Researcher: The target is the acyl-coenzyme A thioesterase THEM4, with this sequence: MTLERDNYCFACGKDNPRGLKLDISFDAEKASCEYTVPDDLQGWPKITHGGVISTMLDEMMVWAAAGLQKHVVTAELTIRFKKPLPVGKKISLEARILEDKKRIMTAQAKIFDSKDVYAEASGKLIPA

The starting binder is a nanobody: EVQLVESGGGLVQAGGSLRLSCVASGITSISSFMAWYRQPPGNERDWVATIGPRSTEYADSVKGRFTVSRDNAKNTLYLQMNSLEPEDTATYYCWDGFREIWGQGTLVTVSS

Predicted complex (target, then binder):
Amino acid sequence: MTLERDNYCFACGKDNPRGLKLDISFDAEKASCEYTVPDDLQGWPKITHGGVISTMLDEMMVWAAAGLQKHVVTAELTIRFKKPLPVGKKISLEARILEDKKRIMTAQAKIFDSKDVYAEASGKLIPA
Amino acid sequence: EVQLVESGGGLVQAGGSLRLSCVASGITSISSFMAWYRQPPGNERDWVATIGPRSTEYADSVKGRFTVSRDNAKNTLYLQMNSLEPEDTATYYCWDGFREIWGQGTLVTVSS
Repeated sequence: MTLERDNYCFACGKDNPRGLKLDISFDAEKASCEYTVPDDLQGWPKITHGGVISTMLDEMMVWAAAGLQKHVVTAELTIRFKKPLPVGKKISLEARILEDKKRIMTAQAKIFDSKDVYAEASGKLIPA
Repeated sequence: EVQLVESGGGLVQAGGSLRLSCVASGITSISSFMAWYRQPPGNERDWVATIGPRSTEYADSVKGRFTVSRDNAKNTLYLQMNSLEPEDTATYYCWDGFREIWGQGTLVTVSS
């Protein structure tokens, strides 16, 4: 199966009216994004929904693989939620590929600001 | 082993300038999110500036006087400090946001 990107991705697609619209920078070393979670993406009152956090971490790892010219899908995603992330707070997202073994890549991603780490993830990525 | 090493500190007269460097070793690239902090004598460590992939941010006390920049090819973060005041006296620390690591610091002393 060959998967091709469009502009409608829930995480990074600029044309998806319900999407997060992550504006992701990437190179051969890493992917990164600055973001402020909109208020209407809360789970518990004023706290970013864990699914939104998961979506951001997953997308960041896929873009880190794109920096190595690899089209991937996520086969496994492990997330540690370390601190509640308030909606409306400006955050930093970064992901890196840790190992690139032909059929499987491993990746790490984090959501943080200058004071705290809110969430971190590891992932196994396979060819799309 | 990953290390951040600050340099460029020293004694400077009020109104003067210094440029601090933070060189990373043991890694292929620094985080897209790097920051400078400072710890005045006898005080807590305070945030100074952050550089991200698309923006820079500064503490109010240094806006217009300090400029953060980086050279990704050299794994180096810089802090240009102009119009220094005695209140800027502190040990200055470099921070890599993704790795959550600190340098050992470089002392800046601003005399009246």

Where does it sit?

Modeller: Mostly across the target's strands, around Glu34, Lys90, Glu94, Arg96, Lys110 and Phe112, reaching loop residues such as Asp23 and Ser114. All three of the nanobody's binding loops, the CDRs, take part. Numbering is sequential along each chain and follows no antibody scheme. Every structure and outcome here is a computed prediction about the interface, not a measurement.

Researcher: The first round puts tryptophan in place of Phe98, in the binder's CDR3. What happens?

Modeller: Predicted affinity is far lower. Phe98 rests against the target's Glu94, Arg96, Gln108, Ala109 and Lys110, and its backbone hydrogen-bonds to Lys110. With tryptophan, the complex cannot be modelled reliably. Long polar side chains have greasy stems that can cradle a ring, and the double ring may be too big for this cradle.

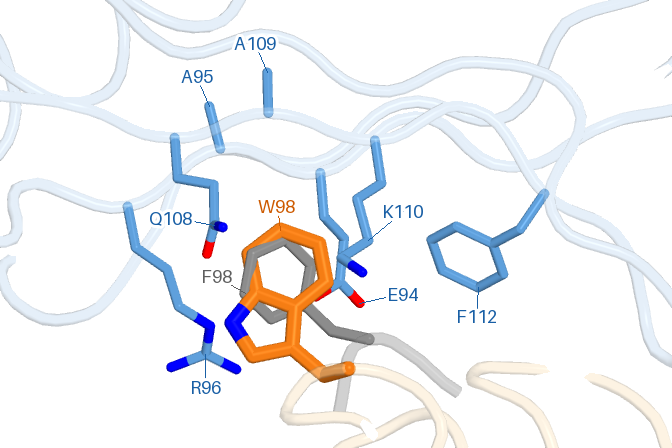
Tryptophan in place of Phe98 near the target's Glu94, Arg96 and Lys110, with the old side chain gray, the new one orange and target residues blue. The close-ups each come from a single predicted structure, whose polar contacts are dashed; the text follows the consensus of the predictions, so the two can differ.

Researcher: And asparagine in place of Glu57, in CDR2?

Modeller: That is predicted to impair binding severely. Glu57 forms a salt bridge with the target's Lys90, which neutral asparagine cannot do, and the variant finds no dependable placement. The missing negative charge is a plausible cause.

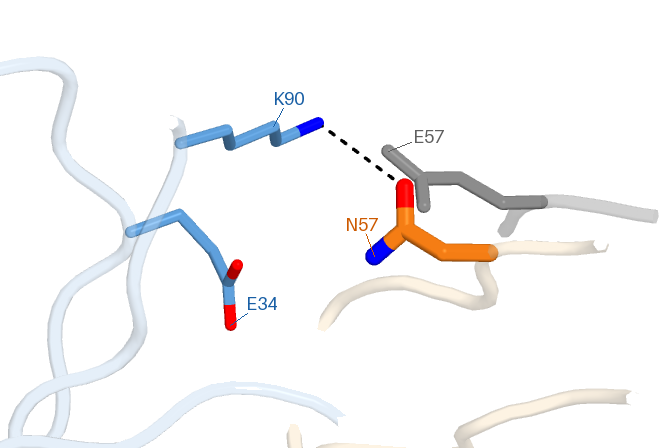
Asparagine in place of Glu57, with the target's Glu34 and Lys90.

Researcher: What about tyrosine in place of Gly52, in the same loop?

Modeller: Predicted affinity falls steeply. Gly52 only grazes the target's Glu34, and with tyrosine the binding position becomes uncertain. The loop may need glycine's small size or backbone freedom to lie against the strand.

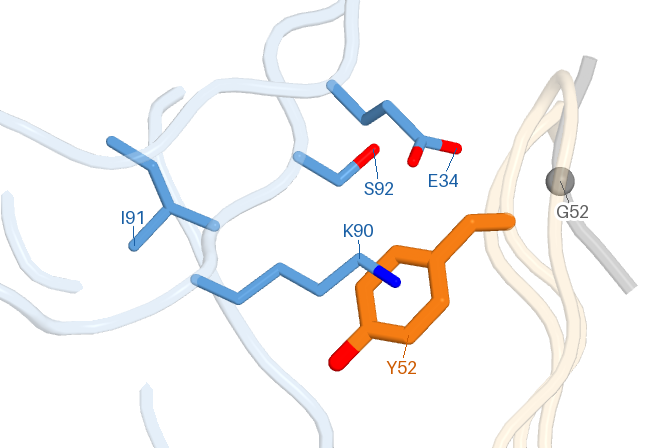
Tyrosine in place of Gly52, with the target's Glu34, Lys90 and Ser92.

Researcher: How does isoleucine in place of Phe98 fare?

Modeller: It is predicted to diminish binding greatly, and no trustworthy complex emerges. Isoleucine is hydrophobic too, but its branched shape probably cannot reproduce the flat ring's fit among the target's Glu94, Arg96 and Lys110.

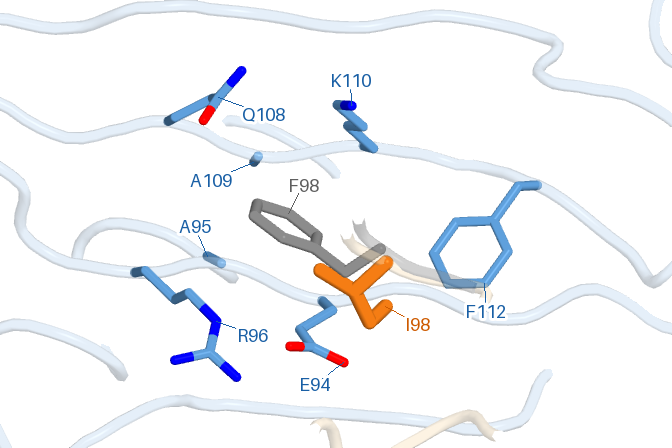
Isoleucine in place of Phe98, laid onto the earlier pose beside the target's Glu94, Arg96 and Lys110.

Researcher: In CDR1, what does tryptophan in place of the binder's Ser32 do?

Modeller: Predicted affinity is much lower. This serine hydrogen-bonds to the target's own Ser32 and, through its backbone, to the target's Glu94. The variant has no clear placement, suggesting that the chains approach too closely here for a bulky ring.

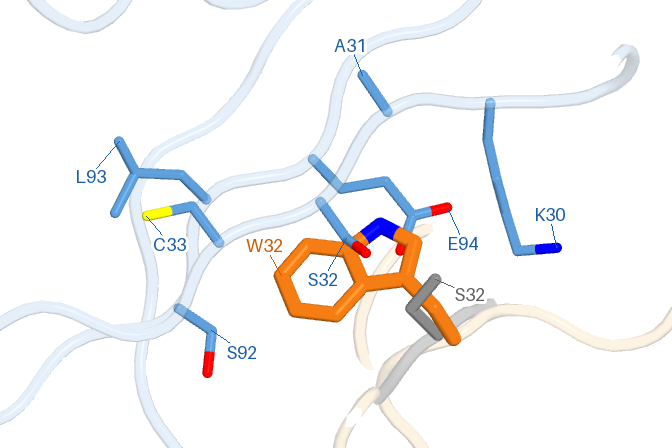
Tryptophan in place of the binder's Ser32, laid onto the earlier pose beside the target's Ser32 and Glu94.

Researcher: And next door, arginine in place of Ser31?

Modeller: The prediction is a large drop in affinity. Ser31 hydrogen-bonds to the target's Glu94. Arginine could in principle pair with that acid, yet the complex is no longer modelled convincingly. Its length, or the target's nearby positive Lys30 and Arg96, may be the obstacle.

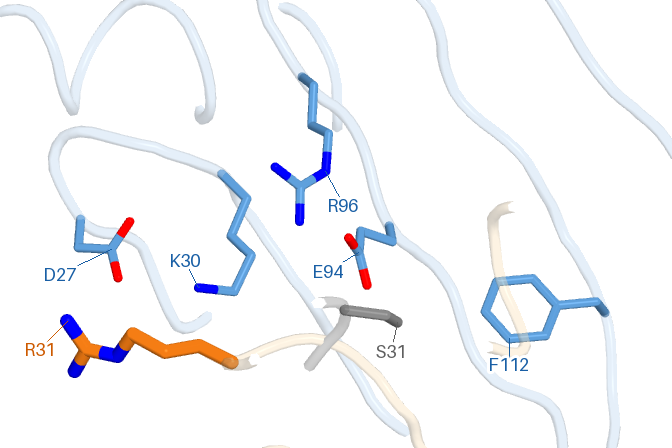
Arginine in place of Ser31, laid onto the earlier pose beside the target's Lys30, Glu94 and Arg96.

Researcher: What comes of glutamine in place of Phe98?

Modeller: It is predicted to impair binding heavily, leaving the nanobody's position unresolved. An amide might seem to suit the target's polar Glu94 and Gln108, but it apparently cannot substitute for the ring's packing. The running best is still the starting design.

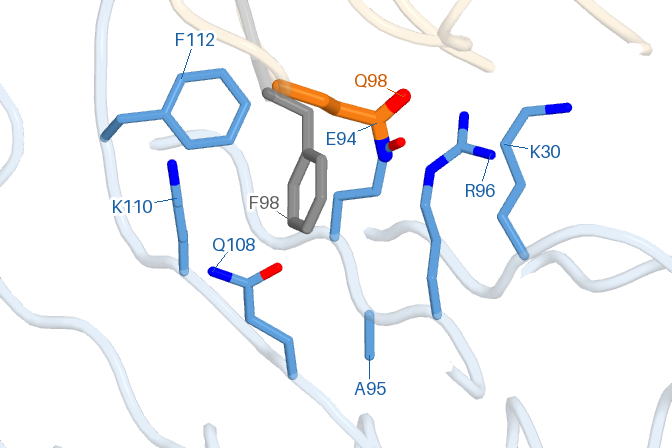
Glutamine in place of Phe98, laid onto the earlier pose beside the target's Glu94, Arg96 and Gln108.

Researcher: How about methionine in place of Arg99, also in CDR3?

Modeller: This is predicted to improve binding, and it becomes the running best. Arg99 holds a positive charge close to the target's positive Arg96. Neutral methionine makes no lasting contact with the target, so the gain probably comes from relieving repulsion. The binder's Ser29 also picks up a hydrogen bond to the target's Lys30.

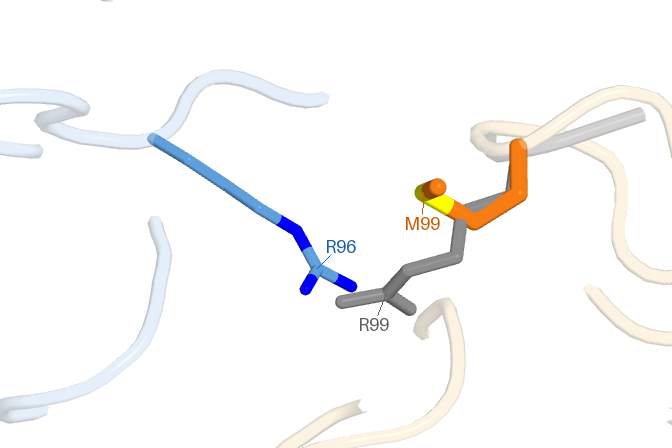
Methionine in place of Arg99, with the target's Arg96.

Researcher: With Met99 carried forward, what does leucine in place of Phe98 give?

Modeller: Far lower predicted affinity. In the running best, Phe98 keeps its earlier partners and also touches the target's Phe112. Leucine yields no reliable complex, again suggesting that hydrophobicity is insufficient without the ring's shape.

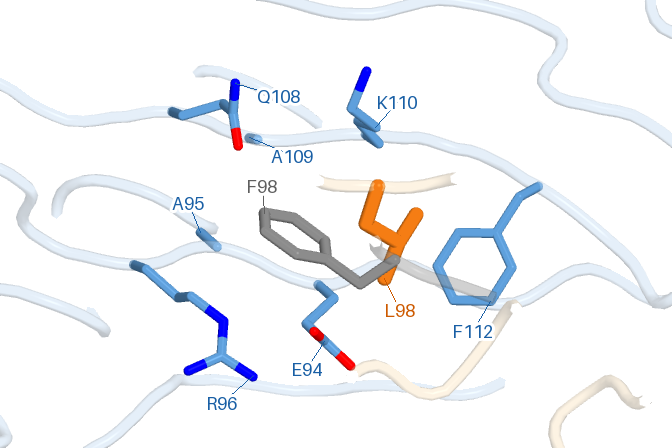
Leucine in place of Phe98, with the target's Arg96, Lys110 and Phe112.

Researcher: And tyrosine in place of Phe98?

Modeller: Predicted affinity drops sharply, and the placement is again uncertain. Tyrosine keeps the ring and adds only a hydroxyl. Perhaps the space around the target's Gln108 and Ala109 has no room or hydrogen-bond partner for that group.

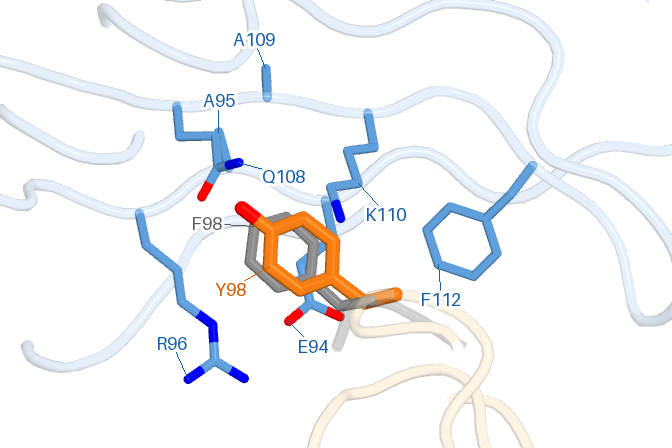
Tyrosine in place of Phe98, laid onto the earlier pose beside the target's Gln108, Ala109 and Lys110.

Researcher: What about tyrosine in place of Gly97, one position earlier?

Modeller: Predicted affinity is essentially unchanged, so the running best keeps glycine. Gly97 just brushes the target's Phe112, whereas tyrosine lies against both Phe112 and Ser114. However, the binder's Arg54 and Ser55 lose their backbone hydrogen bonds to the target's Glu34, and its Trp95 loses contact with Ser114. The gains and losses appear to cancel.

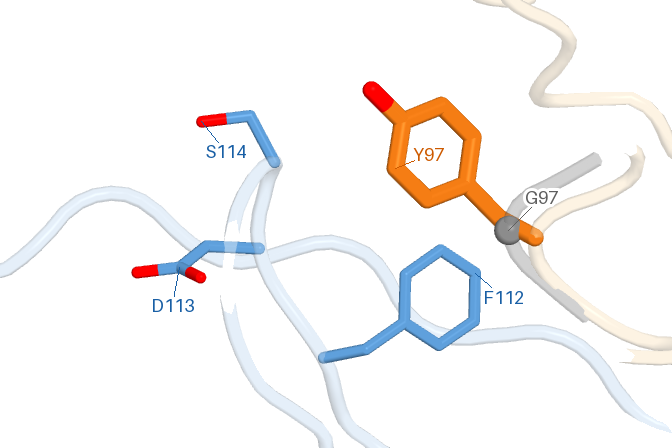
Tyrosine in place of Gly97, with the target's Phe112, Asp113 and Ser114.

Researcher: What follows from tyrosine in place of Arg54, in CDR2?

Modeller: It is predicted to diminish binding drastically. Arg54 makes a salt bridge with the target's Asp23, a hydrogen bond to Ser25 and a backbone hydrogen bond to Glu34. Tyrosine gives no credible arrangement, probably because this acidic patch suits a flexible, positive side chain.

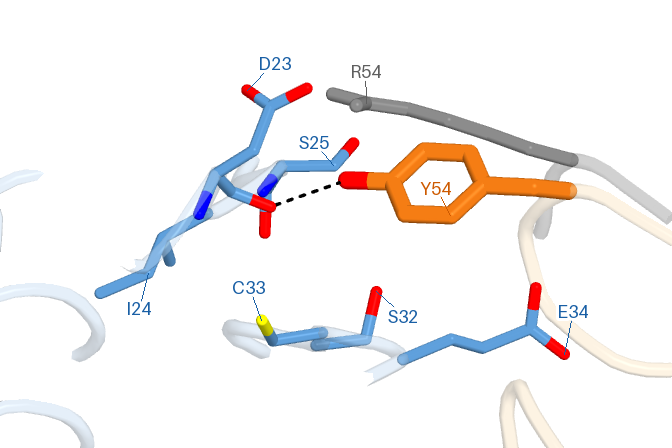
Tyrosine in place of Arg54, with the target's Asp23, Ser25 and Glu34.

Researcher: And valine in place of Phe98?

Modeller: Predicted affinity is much lower, with no settled placement. Valine is probably too short to cover the surface between the target's Glu94 and Lys110. Larger, smaller and more polar side chains all fall short here, which points to a close fit for phenylalanine.

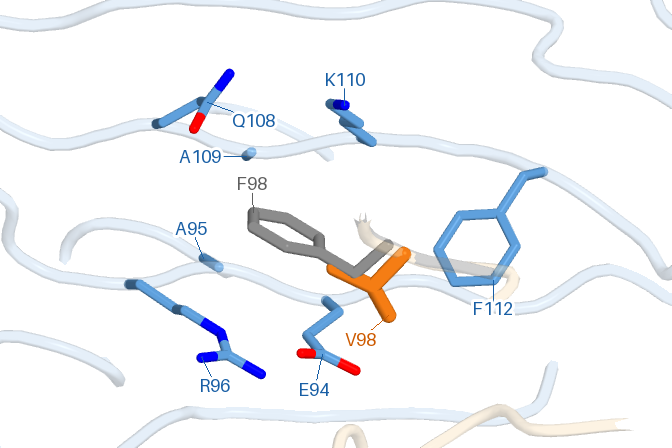
Valine in place of Phe98, laid onto the earlier pose beside the target's Glu94, Arg96 and Lys110.

Researcher: The next round combines asparagine in place of Phe33 in CDR1, lysine in place of Arg54, and histidine in place of Gly97. What is the result?

Modeller: Together they are predicted to boost binding, and all three join the running best. Phe33 leans on the target's Glu34, Ser92 and Phe112; asparagine keeps the Phe112 contact and hydrogen-bonds to Ser92. Lysine preserves the Asp23 salt bridge and the backbone bond to Glu34, giving up Ser25 but resting against Glu34. Histidine, a ring with polar nitrogens, lies against Phe112 and Ser114 and hydrogen-bonds to the backbone of Asp113 and Ser114.

Elsewhere, the binder's Ser32 trades its bond with the target's Ser32 for another with Glu94, and framework Trp47 meets the target's Ser114 and Lys115. The binder's Tyr37 loses its bond to Ser114, and its Ser55 loses the backbone bond to Glu34. No single replacement can be given the credit.

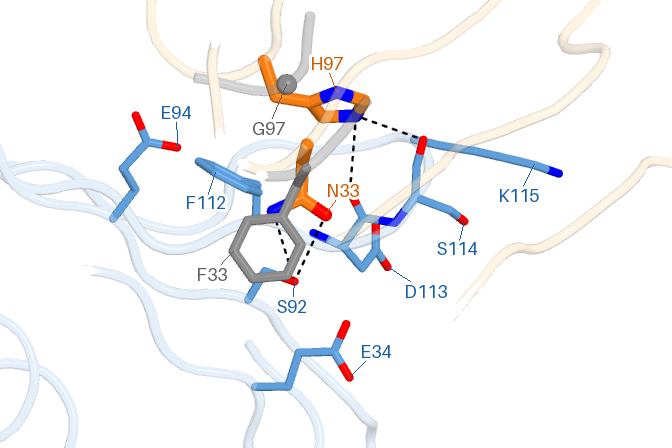
Asparagine in place of Phe33 and histidine in place of Gly97, with the target's Ser92, Phe112, Asp113 and Ser114.

Researcher: From there, what about aspartate in place of Thr28 in CDR1, tyrosine in place of Glu57 and tyrosine in place of His97?

Modeller: The set is predicted to impair binding badly, and the complex becomes uncertain. Thr28 lightly touches the target's Glu29, which aspartate could repel. Glu57, now hydrogen-bonded to the target's Ser114, loses its charge, and tyrosine may not reproduce His97's bonds to the target backbone. Any of these could contribute, although tyrosine at 97 is tolerated in the earlier design.

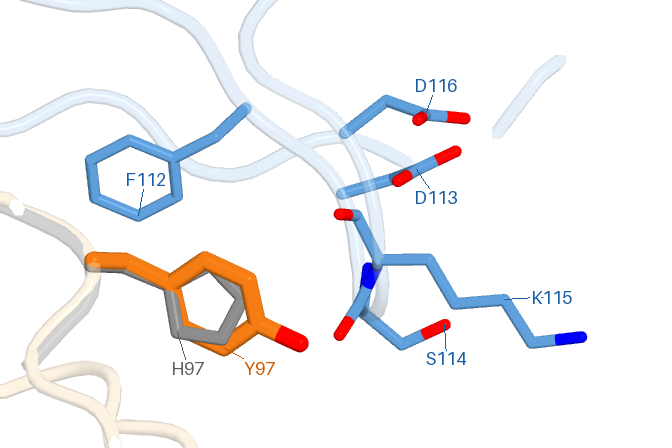
Tyrosine in place of His97, laid onto the earlier pose beside the target's Phe112, Asp113 and Ser114.

Researcher: And threonine in place of Ser29, tyrosine in place of Ser31 and asparagine in place of Ser55?

Modeller: Predicted affinity plunges. In CDR1, Ser29 contacts the target's Glu29, Lys30 and Arg96, while Ser31 bonds to Glu94. In CDR2, Ser55 hydrogen-bonds to the target's Glu34 and Lys90. The variant cannot be placed with any certainty. Each replacement enlarges a serine, so crowding is plausible, but their effects cannot be separated.

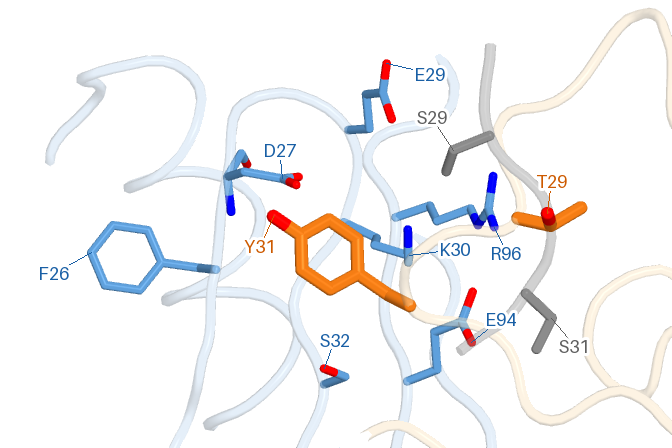
Tyrosine in place of Ser31 and threonine in place of Ser29, laid onto the earlier pose beside the target's Glu29, Lys30, Glu94 and Arg96.

Researcher: What does glutamate in place of the binder's Ser32 do?

Modeller: It is predicted to diminish binding greatly, leaving no dependable complex. The serine now bonds to the target's Glu94 through both backbone and side chain. Glutamate would bring acid next to acid and, like tryptophan, may also be too large.

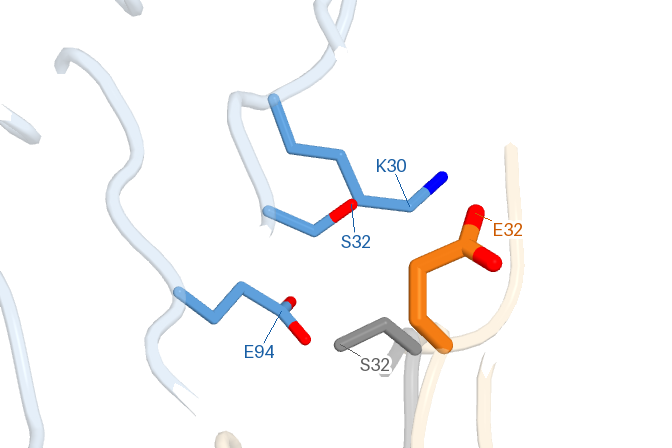
Glutamate in place of the binder's Ser32, laid onto the earlier pose beside the target's Lys30, Ser32 and Glu94.

Researcher: And aspartate in place of Glu57?

Modeller: Predicted affinity is higher, making this the running best. Aspartate keeps the hydrogen bond to the target's Ser114 and also nestles against it, while the binder's Ser55 regains its backbone bond to Glu34. The shorter acid seems to fit better. Similarly sized asparagine fares poorly in the starting design, which hints that charge matters, though the partner there is the target's Lys90.

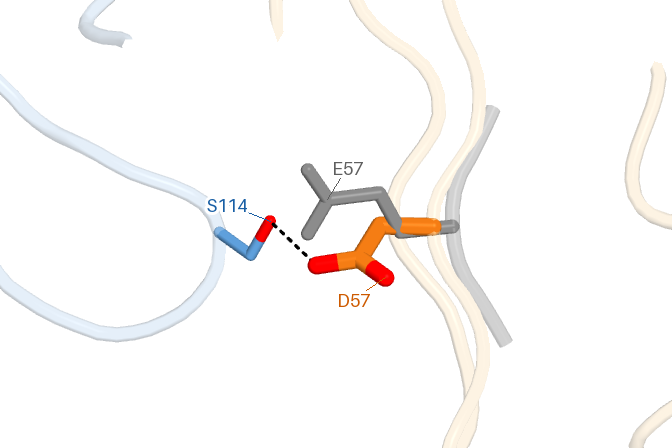
Aspartate in place of Glu57, with the target's Ser114.

Researcher: Which design is best overall?

Modeller: The one carrying Asn33, Lys54, Asp57, His97 and Met99. Its interface is modelled with confidence, and its predicted affinity is far higher than the start's. Its sequence is: EVQLVESGGGLVQAGGSLRLSCVASGITSISSNMAWYRQPPGNERDWVATIGPKSTDYADSVKGRFTVSRDNAKNTLYLQMNSLEPEDTATYYCWDHFMEIWGQGTLVTVSS

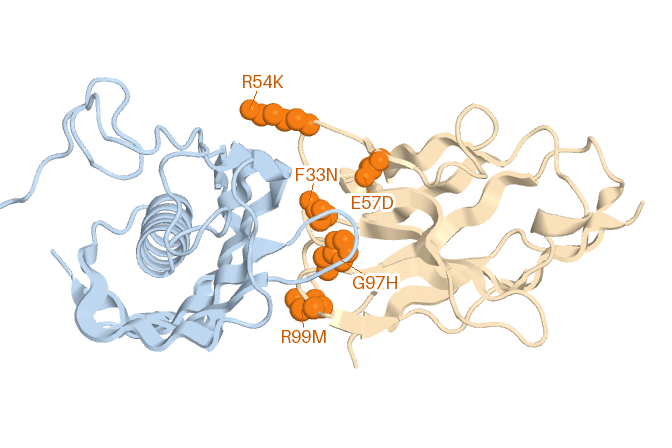
The whole final complex, with the target pale blue, the binder pale orange and side chains that differ from the start as orange spheres.

Researcher: So what does this target want from a binder?

Modeller: The predictions favor phenylalanine at binder position 98, seated among the target's Glu94, Arg96, Gln108 and Lys110. They favor small side chains where the loops hug the strands: serines at 31 and 32 facing the target's Glu94, and glycine at 52. Serines at 29 and 55 also supply hydrogen bonds. Position 54 suits a positive charge facing the target's Asp23, and 57 a short acid beside its Ser114. Asparagine at 33 and histidine at 97 add polar bonds around the target's Phe112, though they are supported only as a set with Lys54.

The predictions argue against replacing Phe98, adding bulk at 31, 32 or 52, and removing the charge at 54 or 57. They also discourage like charges side by side: an acid at 32 near the target's Glu94, or a positive residue at 99 near its Arg96, where neutral methionine is favored.